# Editing a nanobody against an HPr family phosphocarrier protein

Target, an HPr family phosphocarrier protein from Bacillales: MNKTYTIPFSEGLHARPASQFVQLVQDFDGHVQIDKEGKRINGKSVIHIMTLGAKKGDQLTIALTGEETAEAELFARLDDFFSA

Starting nanobody, numbered sequentially along its chain: QVQLVESGGGLVQPGGSLRLSCVDSRSISSNYIKNWYRQAPGKERELVAALATDDLTGYADSVKGRFTISRDNAKNTVYLQMRDLKPEDTAVYYCNLFNMRTLRPGPWGQGTQVTVSS

Co-folded model of the target and the binder:
């Protein structure tokens, strides 16, 4: 299941928002992939998220691969996270 | 009192090398992401390199393959080895330690100037 988000943070996806994102997803029983402009990285890795160079207004596509109900629940939390 | 001191900058010709150092009076532990940023005149500060708490490294695309981040915990020092320097690498370079437990960055130092010019 995939969803696309626009980054709302004035600081972009640097260490603080990247760490907060990983805290939301780290216990998800499945794969978390982030895609930015064709660059695909592990969504459970703070360092790899930081290297995306993502800024406010950039779009990210998040792909979850796991149990369907767990995916839906995590996307609901991600909707909140990116609604800042 | 927290003191973070960057050093090792200077004037260098294109293709040259420099090694930057960042010394922090606090013990550099596994709780910190170690970062190097740079800020060129008229531009925003940008991430250059990061070293995770588990020693995984990440680099900005513009410096990948040319720069290497490392650490020496016995000396409370983080390094940035820069090779094949280009005029576009001209900037003030800053190190910053991000505390993974508190989710707070440390203070910014004065930085060290790197100038790449013929």
């Amino acid at each position: 299941m995939n969803k696309t988000y626009t980054i709302p943070f004035s600081e972009g996806l640097h260490a603080r928002p990247a760490s907060q994102f990983v805290q939301l997803v780290q216990d998800f029983d499945g794969h978390v992939q982030i895609d930015k402009e064709g660059k695909r990285i592990n969504g459970k890795s703070v360092i790899h998220i930081m290297t995306l160079g993502a800024k406010k207004g950039d779009q990210l596509t998040i792909a979850l691969t796991g149990e369907e109900t767990a995916e839906a629940e995590l996307f609901a939390r991600l909707d909140d996270f990116f609604s800042a | 009192q927290v003191q973070l001191v960057e050093s090792g900058g200077g004037l260098v010709q294109p293709g040259g090398s420099l090694r930057l150092s960042c010394v922090d009076s606090r013990s550099i532990s596994s709780n910190y992401i170690k970062n190097w940023y740079r800020q060129a005149p008229g531009k925003e500060r940008e991430l250059v390199a990061a070293l995770a708490t588990d020693d995984l490294t990440g680099y900005a695309d513009s410096v990948k393959g040319r720069f290497t981040i490392s650490r020496d915990n016995a000396k409370n020092t983080v390094y940035l080895q820069m090779r094949d320097l280009k005029p576009e690498d001209t900037a003030v370079y800053y190190c910053n330690l991000f505390n993974m437990r508190t989710l707070r960055p440390g203070p910014w130092g004065q930085g060290t100037q790197v100038t790449v010019s013929s």

All structures and binding outcomes here are computed predictions, not assay measurements.

## A50D/L51V/T57I

Problem: The starting design is the incumbent, the best so far. In its CDR2, Ala50 packs against target Ile47, which Leu51 and Thr57 only graze. Is A50D/L51V/T57I predicted to impair binding?

Solution: Yes, predicted binding is impaired, and the mutant has no reliable pose. Placing a charge against hydrophobic target Ile47 may be costly.

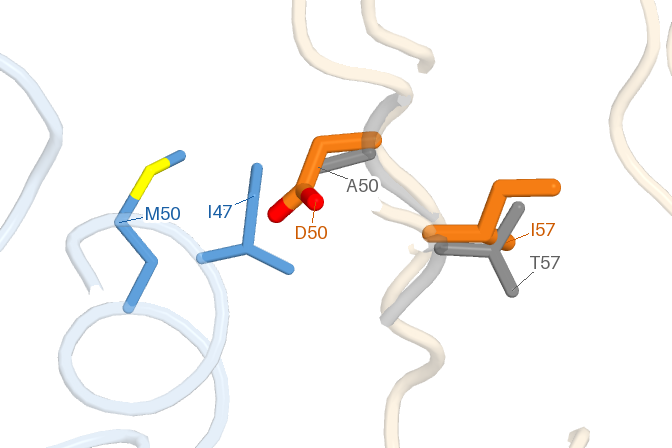
A50D and T57I overlaid on the incumbent's pose near target Ile47 and Met50, with old side chains gray, new ones orange and target residues blue. Only one of the repeated predictions is pictured each time, with dashes for its possible hydrogen bonds; only those that persist from model to model count as bonds in the text.

## L51N/L56F/P105L

Problem: In CDR2, Leu51 brushes target Ile47, and Leu56 brushes target Ser45, Ile47 and His48. CDR3's Pro105 has no lasting contact. How would L51N/L56F/P105L change the interaction?

Solution: It is predicted to weaken it, leaving the docking uncertain. The old contacts are too faint to explain why.

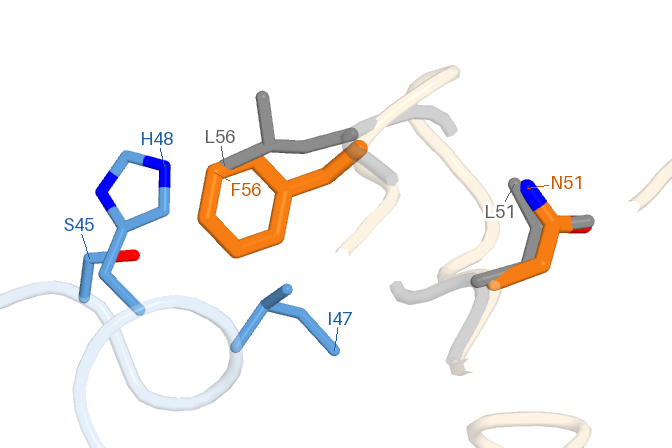
L56F and L51N overlaid near target Ser45, Ile47 and His48.

## I33G/G58D/F98I

Problem: CDR1's Ile33 rests on target Ile47, CDR2's Gly58 skims target Ile47 and Thr51, and CDR3's Phe98 packs against target Ala15 and Arg16. Which direction does predicted affinity move with I33G/G58D/F98I?

Solution: Downward, with no dependable pose. Removing the Ile33 side chain and the Phe98 ring plausibly strips packing from separate parts of the interface.

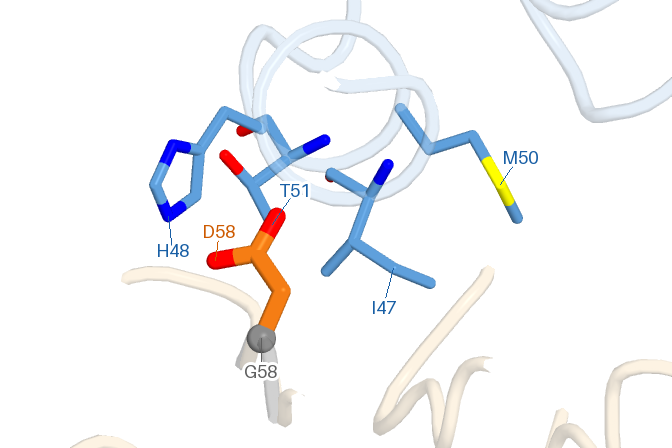
G58D overlaid near target Ile47, His48, Met50 and Thr51.

## I33L/A50Y/L103M

Problem: The binder's Ile33 and Ala50 both meet target Ile47, while CDR3's Leu103 lightly touches target Arg16, Ser19, Gln20 and Gln23. In which direction does I33L/A50Y/L103M push predicted binding?

Solution: Downward, and the complex is unresolved. The leucine and methionine swaps are conservative, so tyrosine crowding an alanine-sized space is the likelier cause.

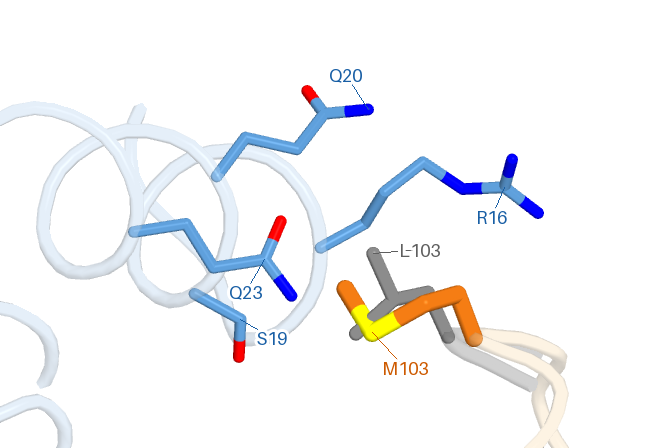
L103M overlaid near target Arg16, Ser19, Gln20 and Gln23.

## I33W/A50M/G58T

Problem: The binder's Ile33 and Ala50 press on target Ile47, and Gly58 just reaches target Ile47 and Thr51. Should I prioritize I33W/A50M/G58T when choosing binders to make?

Solution: No, deprioritize it; predicted binding falls, with no trustworthy pose. Every replacement is larger, so together they may overfill the space around target Ile47.

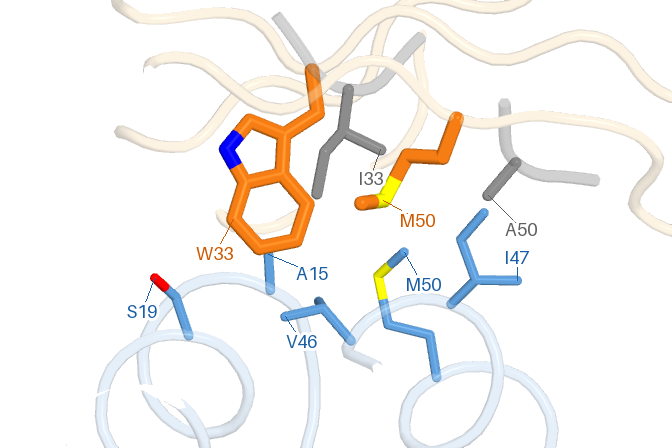
I33W and A50M near target Val46, Ile47 and Met50.

## I33V/G58D/F98Y

Problem: The binder's Ile33 packs against target Ile47, Gly58 grazes target Ile47 and Thr51, and Phe98 lies on target Ala15 and Arg16. Does I33V/G58D/F98Y impair modelled binding?

Solution: Yes, modelled binding is impaired, and placement is uncertain. The shorter valine may cover target Ile47 less well, though its effect is not isolated.

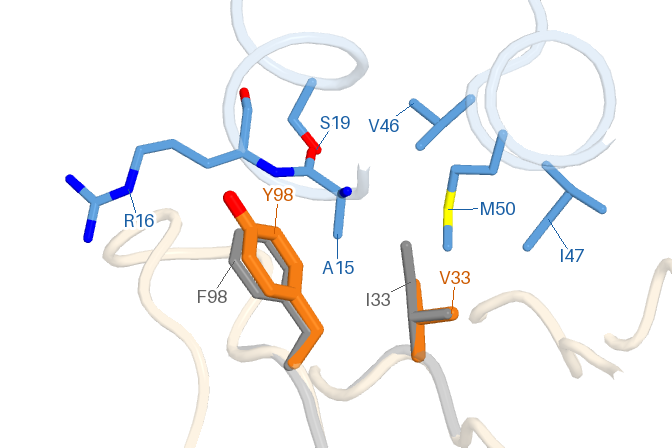
F98Y and I33V overlaid near target Ala15, Arg16 and Ile47.

## L51A/A52T/L103N

Problem: In CDR2, Ala52 sits against target Ile47 and Leu51 skims it. The binder's Leu103 brushes target Arg16, Ser19, Gln20 and Gln23. How would L51A/A52T/L103N change the interaction?

Solution: It is expected to weaken it, and no convincing pose emerges. Branched threonine may fit poorly where alanine sat, and both leucine edits remove nonpolar surface.

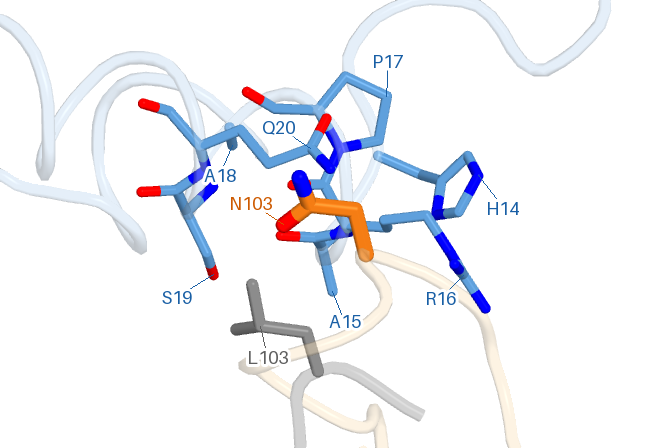
L103N overlaid near target Arg16, Ser19 and Gln20.

## A50L/Y59F/F98Y

Problem: The binder's Ala50 contacts target Ile47, Tyr59 in CDR2 grazes target Thr51, and Phe98 covers target Ala15 and Arg16. Which way does predicted affinity move with A50L/Y59F/F98Y?

Solution: Downward, without a settled pose. The aromatic swaps only remove or add a hydroxyl, so suspicion falls on leucine's bulk at binder position 50.

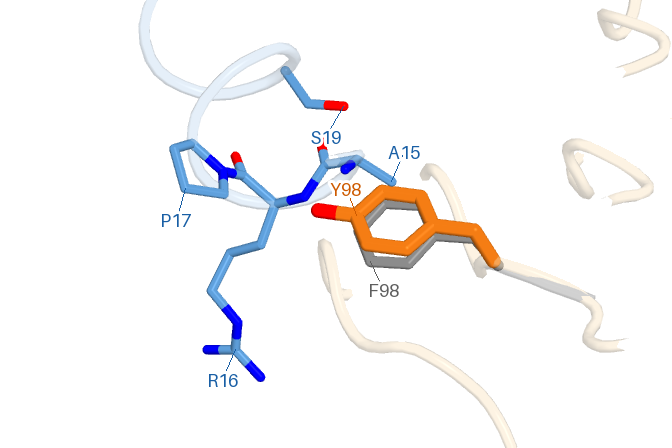
F98Y overlaid near target Ala15, Arg16 and Ser19.

## L56N/G58E/Y59V

Problem: These CDR2 contacts are all light: Leu56 with target Ser45, Ile47 and His48, Gly58 with target Ile47 and Thr51, and Tyr59 with target Thr51. In which direction does L56N/G58E/Y59V push computed binding?

Solution: Downward, and the docking is unreliable. Such marginal contacts offer no clear explanation.

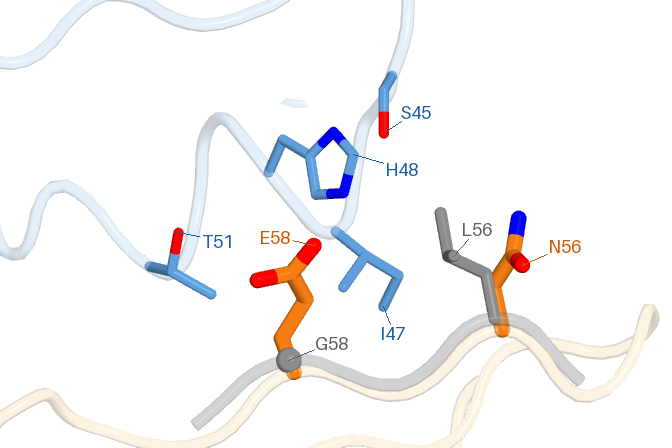
G58E and L56N overlaid near target Ser45, Ile47, His48 and Thr51.

## I33E/F98W/L103V

Problem: The binder's Ile33 leans on target Ile47, Phe98 packs against target Ala15 and Arg16, and Leu103 skims target Arg16, Ser19, Gln20 and Gln23. Should I prioritize I33E/F98W/L103V?

Solution: No; predicted binding falls, and the pose is doubtful. Glutamate is probably a poor partner for target Ile47, which cannot offset its charge.

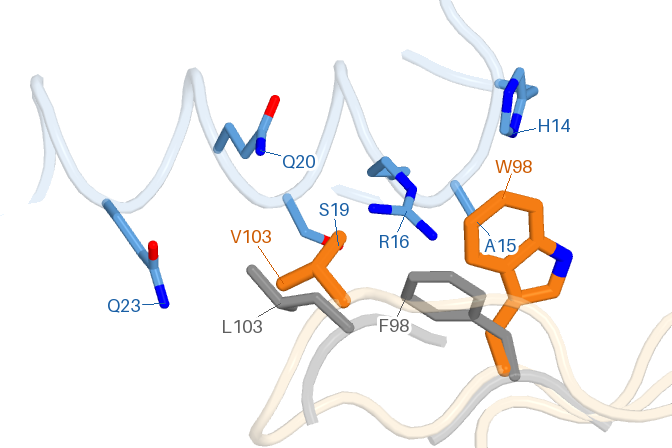
L103V and F98W overlaid near target Ala15, Arg16, Ser19 and Gln20.

## T57R/F98W/L103E

Problem: The binder's Thr57 grazes target Ile47, Phe98 rests on target Ala15 and Arg16, and Leu103 brushes target Arg16, Ser19, Gln20 and Gln23. Is T57R/F98W/L103E expected to impair binding?

Solution: Yes, predicted binding suffers, with no reliable pose. Tryptophan may be too broad for binder position 98, though either new charge could also contribute.

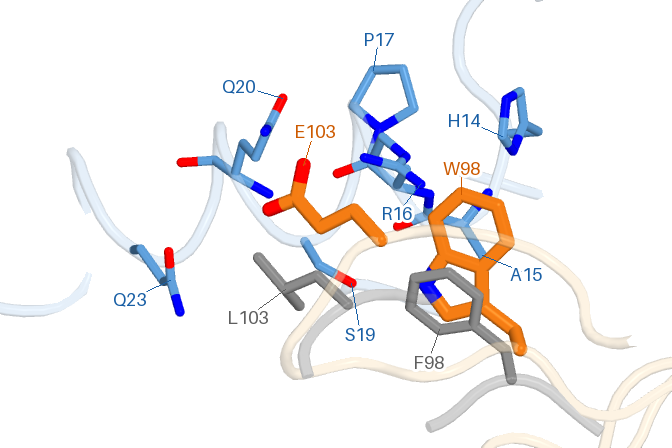
F98W and L103E overlaid near target Ala15, Arg16, Ser19 and Gln20.

## N35L/L56E/F98Y

Problem: CDR1's Asn35 just reaches target Met50. The binder's Leu56 brushes target Ser45, Ile47 and His48, and Phe98 lies on target Ala15 and Arg16. How would N35L/L56E/F98Y change the interaction?

Solution: It is predicted to strengthen it, and this mutant becomes the incumbent. Leu35 packs against target Met50, Glu56 hydrogen-bonds to target Ser45, and Tyr98 keeps the packing on target Ala15. Framework Tyr37 gains packing and a hydrogen bond with target His14.

Leucine plausibly suits methionine's nonpolar side chain, and glutamate suits serine's hydroxyl, but no edit can be credited alone. F98Y also appeared in losing mutants, so its companions matter.

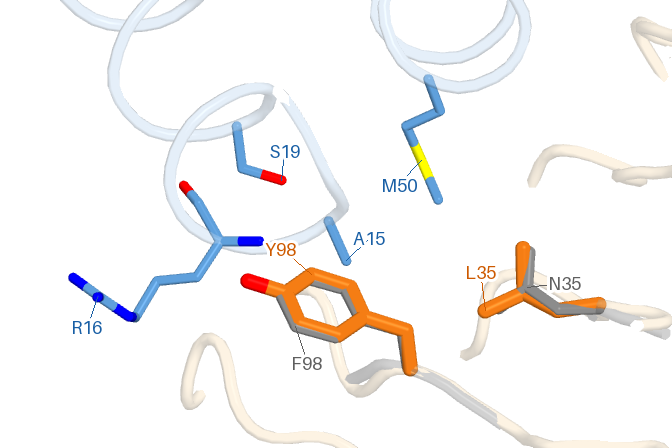
F98Y and N35L near target Ala15, Arg16, Ser19 and Met50.

## A52V/E56F/Y98D

Problem: The new incumbent's Ala52 packs against target Ile47, Glu56 hydrogen-bonds to target Ser45, and Tyr98 rests on target Ala15. Which direction does modelled affinity move with A52V/E56F/Y98D?

Solution: Sharply downward, with no credible pose. Phenylalanine cannot make glutamate's hydrogen bond, aspartate lacks tyrosine's ring, and valine may crowd target Ile47.

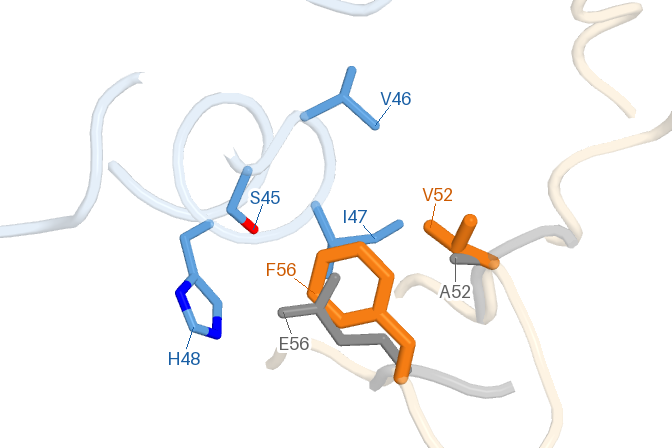
E56F and A52V overlaid near target Ser45, Ile47 and His48.

## I33S/A50N/L103G

Problem: The binder's Ile33 and Ala50 lie against target Ile47, and Leu103 grazes target Arg16, Ser19, Gln20 and Gln23. In which direction does I33S/A50N/L103G push predicted binding?

Solution: Far downward, and the docking becomes uncertain. Serine and asparagine probably spoil the nonpolar surroundings of target Ile47, while glycine offers no side chain to pack.

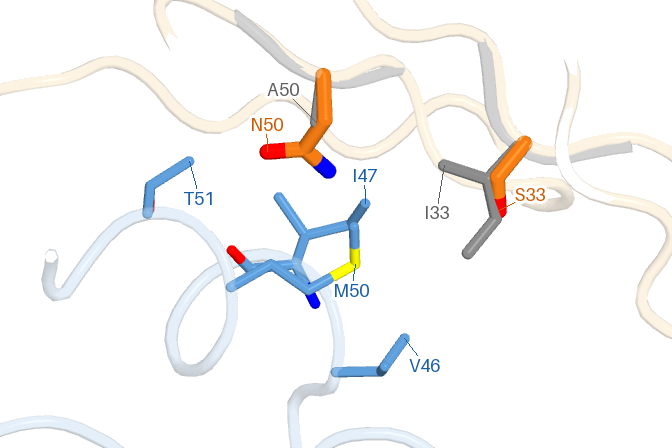
A50N and I33S overlaid near target Val46, Ile47, Met50 and Thr51.

## D55G/G58D/P105L

Problem: The binder's Asp55, in CDR2, and Pro105 have no persistent target contact, and Gly58 skims target Ile47 and Thr51. Should I prioritize D55G/G58D/P105L?

Solution: Yes, prioritize it; predicted binding rises greatly, making this the incumbent. Asp58 packs against target Ile47, His48 and Thr51 and hydrogen-bonds to the latter two. Leu105 packs on target Ala15, while Gly55 stays out of contact. Glu56 loses its bond to target Ser45 but settles against target Ile47, and Leu103 now packs on target Ser19.

Aspartate plausibly suits the hydrogen-bond donors of histidine and threonine, and leucine suits alanine's methyl group. Yet G58D and P105L each appeared in earlier losers, so any benefit seems to depend on the rest of the sequence.

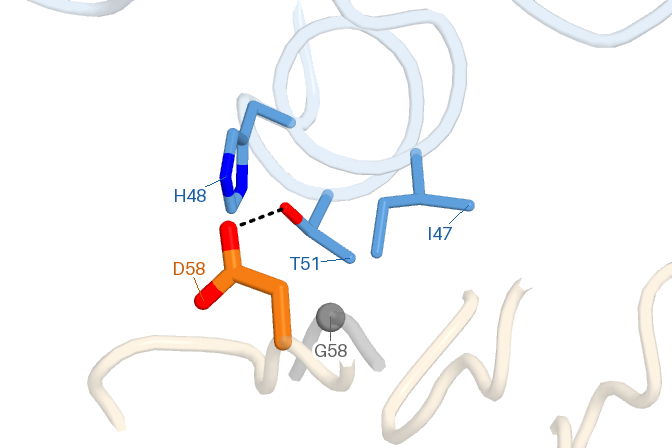
G58D near target Ile47, His48 and Thr51.

## A50D/E56R/L103G

Problem: The incumbent's Ala50 meets target Ile47. Glu56 packs against target Ile47 and His48, hydrogen-bonding to the histidine, and Leu103 rests on target Arg16 and Ser19. Does A50D/E56R/L103G impair predicted binding?

Solution: Yes, severely, and no dependable pose remains. Likely costs are a charge beside target Ile47, a reversed charge facing target His48, and lost CDR3 packing.

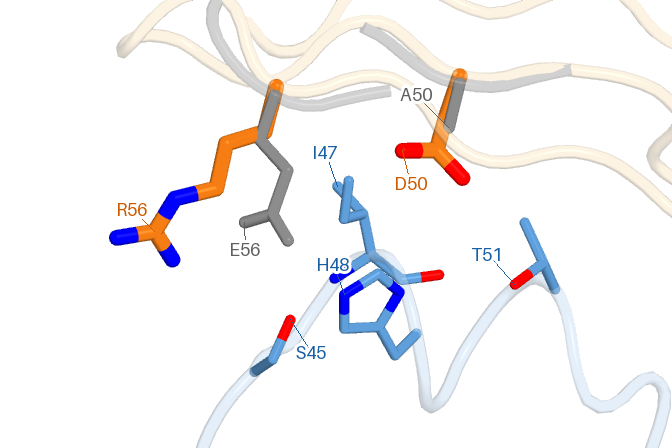
E56R and A50D overlaid near target Ser45, Ile47, His48 and Thr51.

## A50P/A52L/Y59F

Problem: The binder's Ala50 and Ala52 both pack against target Ile47, and Tyr59 lightly touches target Thr51. How would A50P/A52L/Y59F change the interaction?

Solution: It is predicted to weaken it greatly, leaving the pose unresolved. Proline may distort the CDR2 backbone, and leucine may not fit an alanine's space.

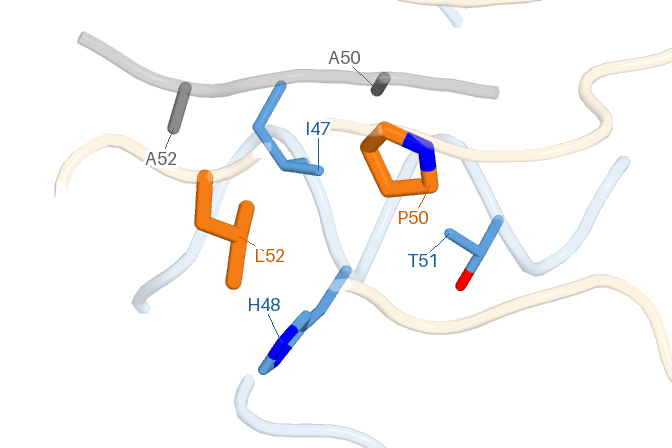
A52L and A50P near target Ile47, His48 and Thr51.

## L103W

Problem: The binder's Leu103 packs against target Arg16 and Ser19. Which direction does computed affinity move with L103W?

Solution: Upward, and the mutant becomes the incumbent. Trp103 keeps those contacts and extends the packing to target Gln20 and Gln23. As the only edit, it earns the credit. Its broad ring probably spans more of this helix face than leucine can.

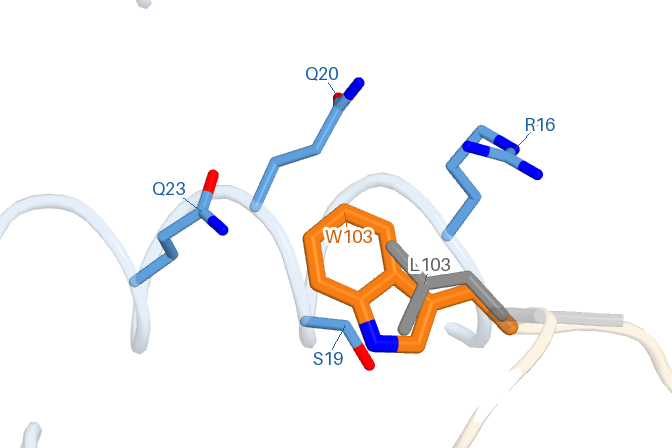
L103W near target Arg16, Ser19, Gln20 and Gln23.

## L35M/A52I/W103E

Problem: The incumbent's Leu35 lies on target Met50, Ala52 on target Ile47, and Trp103 across target Arg16, Ser19, Gln20 and Gln23. In which direction does L35M/A52I/W103E push predicted binding?

Solution: Steeply downward, with no reliable pose. Glutamate might pair with target Arg16, but it probably cannot replace the ring's packing, and isoleucine may crowd target Ile47.

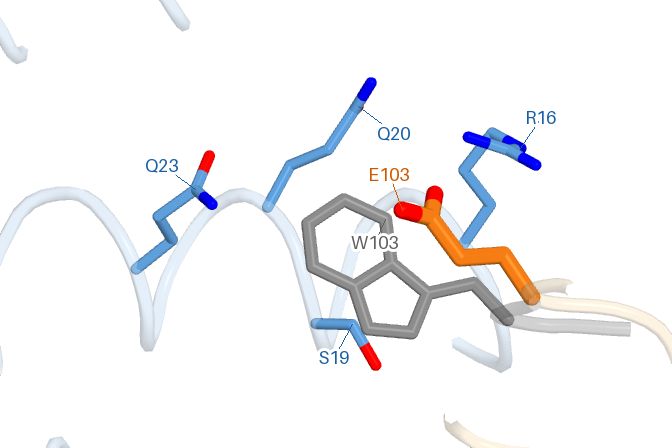
W103E overlaid near target Arg16, Ser19, Gln20 and Gln23.

## The resulting design

The best design overall carries N35L/D55G/L56E/G58D/F98Y/L103W/P105L. It is predicted to bind far better than the start, with a confidently modelled interface.

Its sequence: QVQLVESGGGLVQPGGSLRLSCVDSRSISSNYIKLWYRQAPGKERELVAALATDGETDYADSVKGRFTISRDNAKNTVYLQMRDLKPEDTAVYYCNLYNMRTWRLGPWGQGTQVTVSS

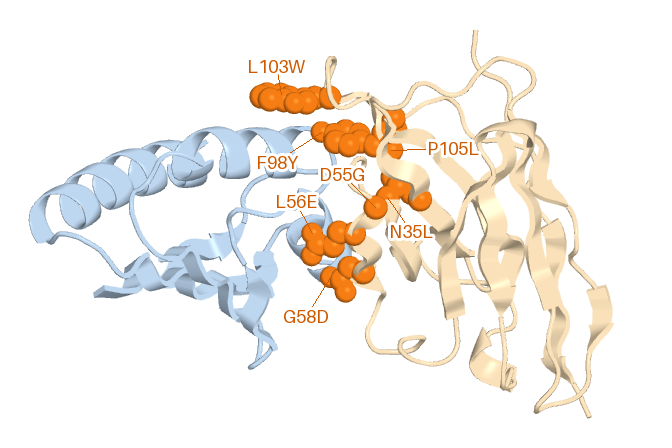
The final complex, with the target pale blue, the binder pale orange and side chains that differ from the start as orange spheres.

## What this target wants

The predictions favor a snug nonpolar seat for target Ile47, formed by the binder's Ile33, Ala50 and Ala52. Every mutant altering these loses, although always alongside other edits. Nearby, the binder's Leu35 and framework Leu47 cover target Met50.

Beside that patch, they favor acidic hydrogen-bond acceptors: binder Glu56 for target His48, and Asp58 for target His48 and Thr51.

In CDR3, they favor a broad aromatic at position 103, the only individually demonstrated gain. Tyr98 packs on target Ala15 and hydrogen-bonds to its backbone and to target Ser19. Leu105 also covers target Ala15, and Met100 meets target Val46. In the framework, Tyr37 engages target His14, while Glu44 and Asp61 form salt bridges with target Lys55 and Lys39, respectively.

The predictions argue against enlarging binder positions 50 and 52, putting polar or charged groups at 33 or 50, and giving up the rings at 98 and 103.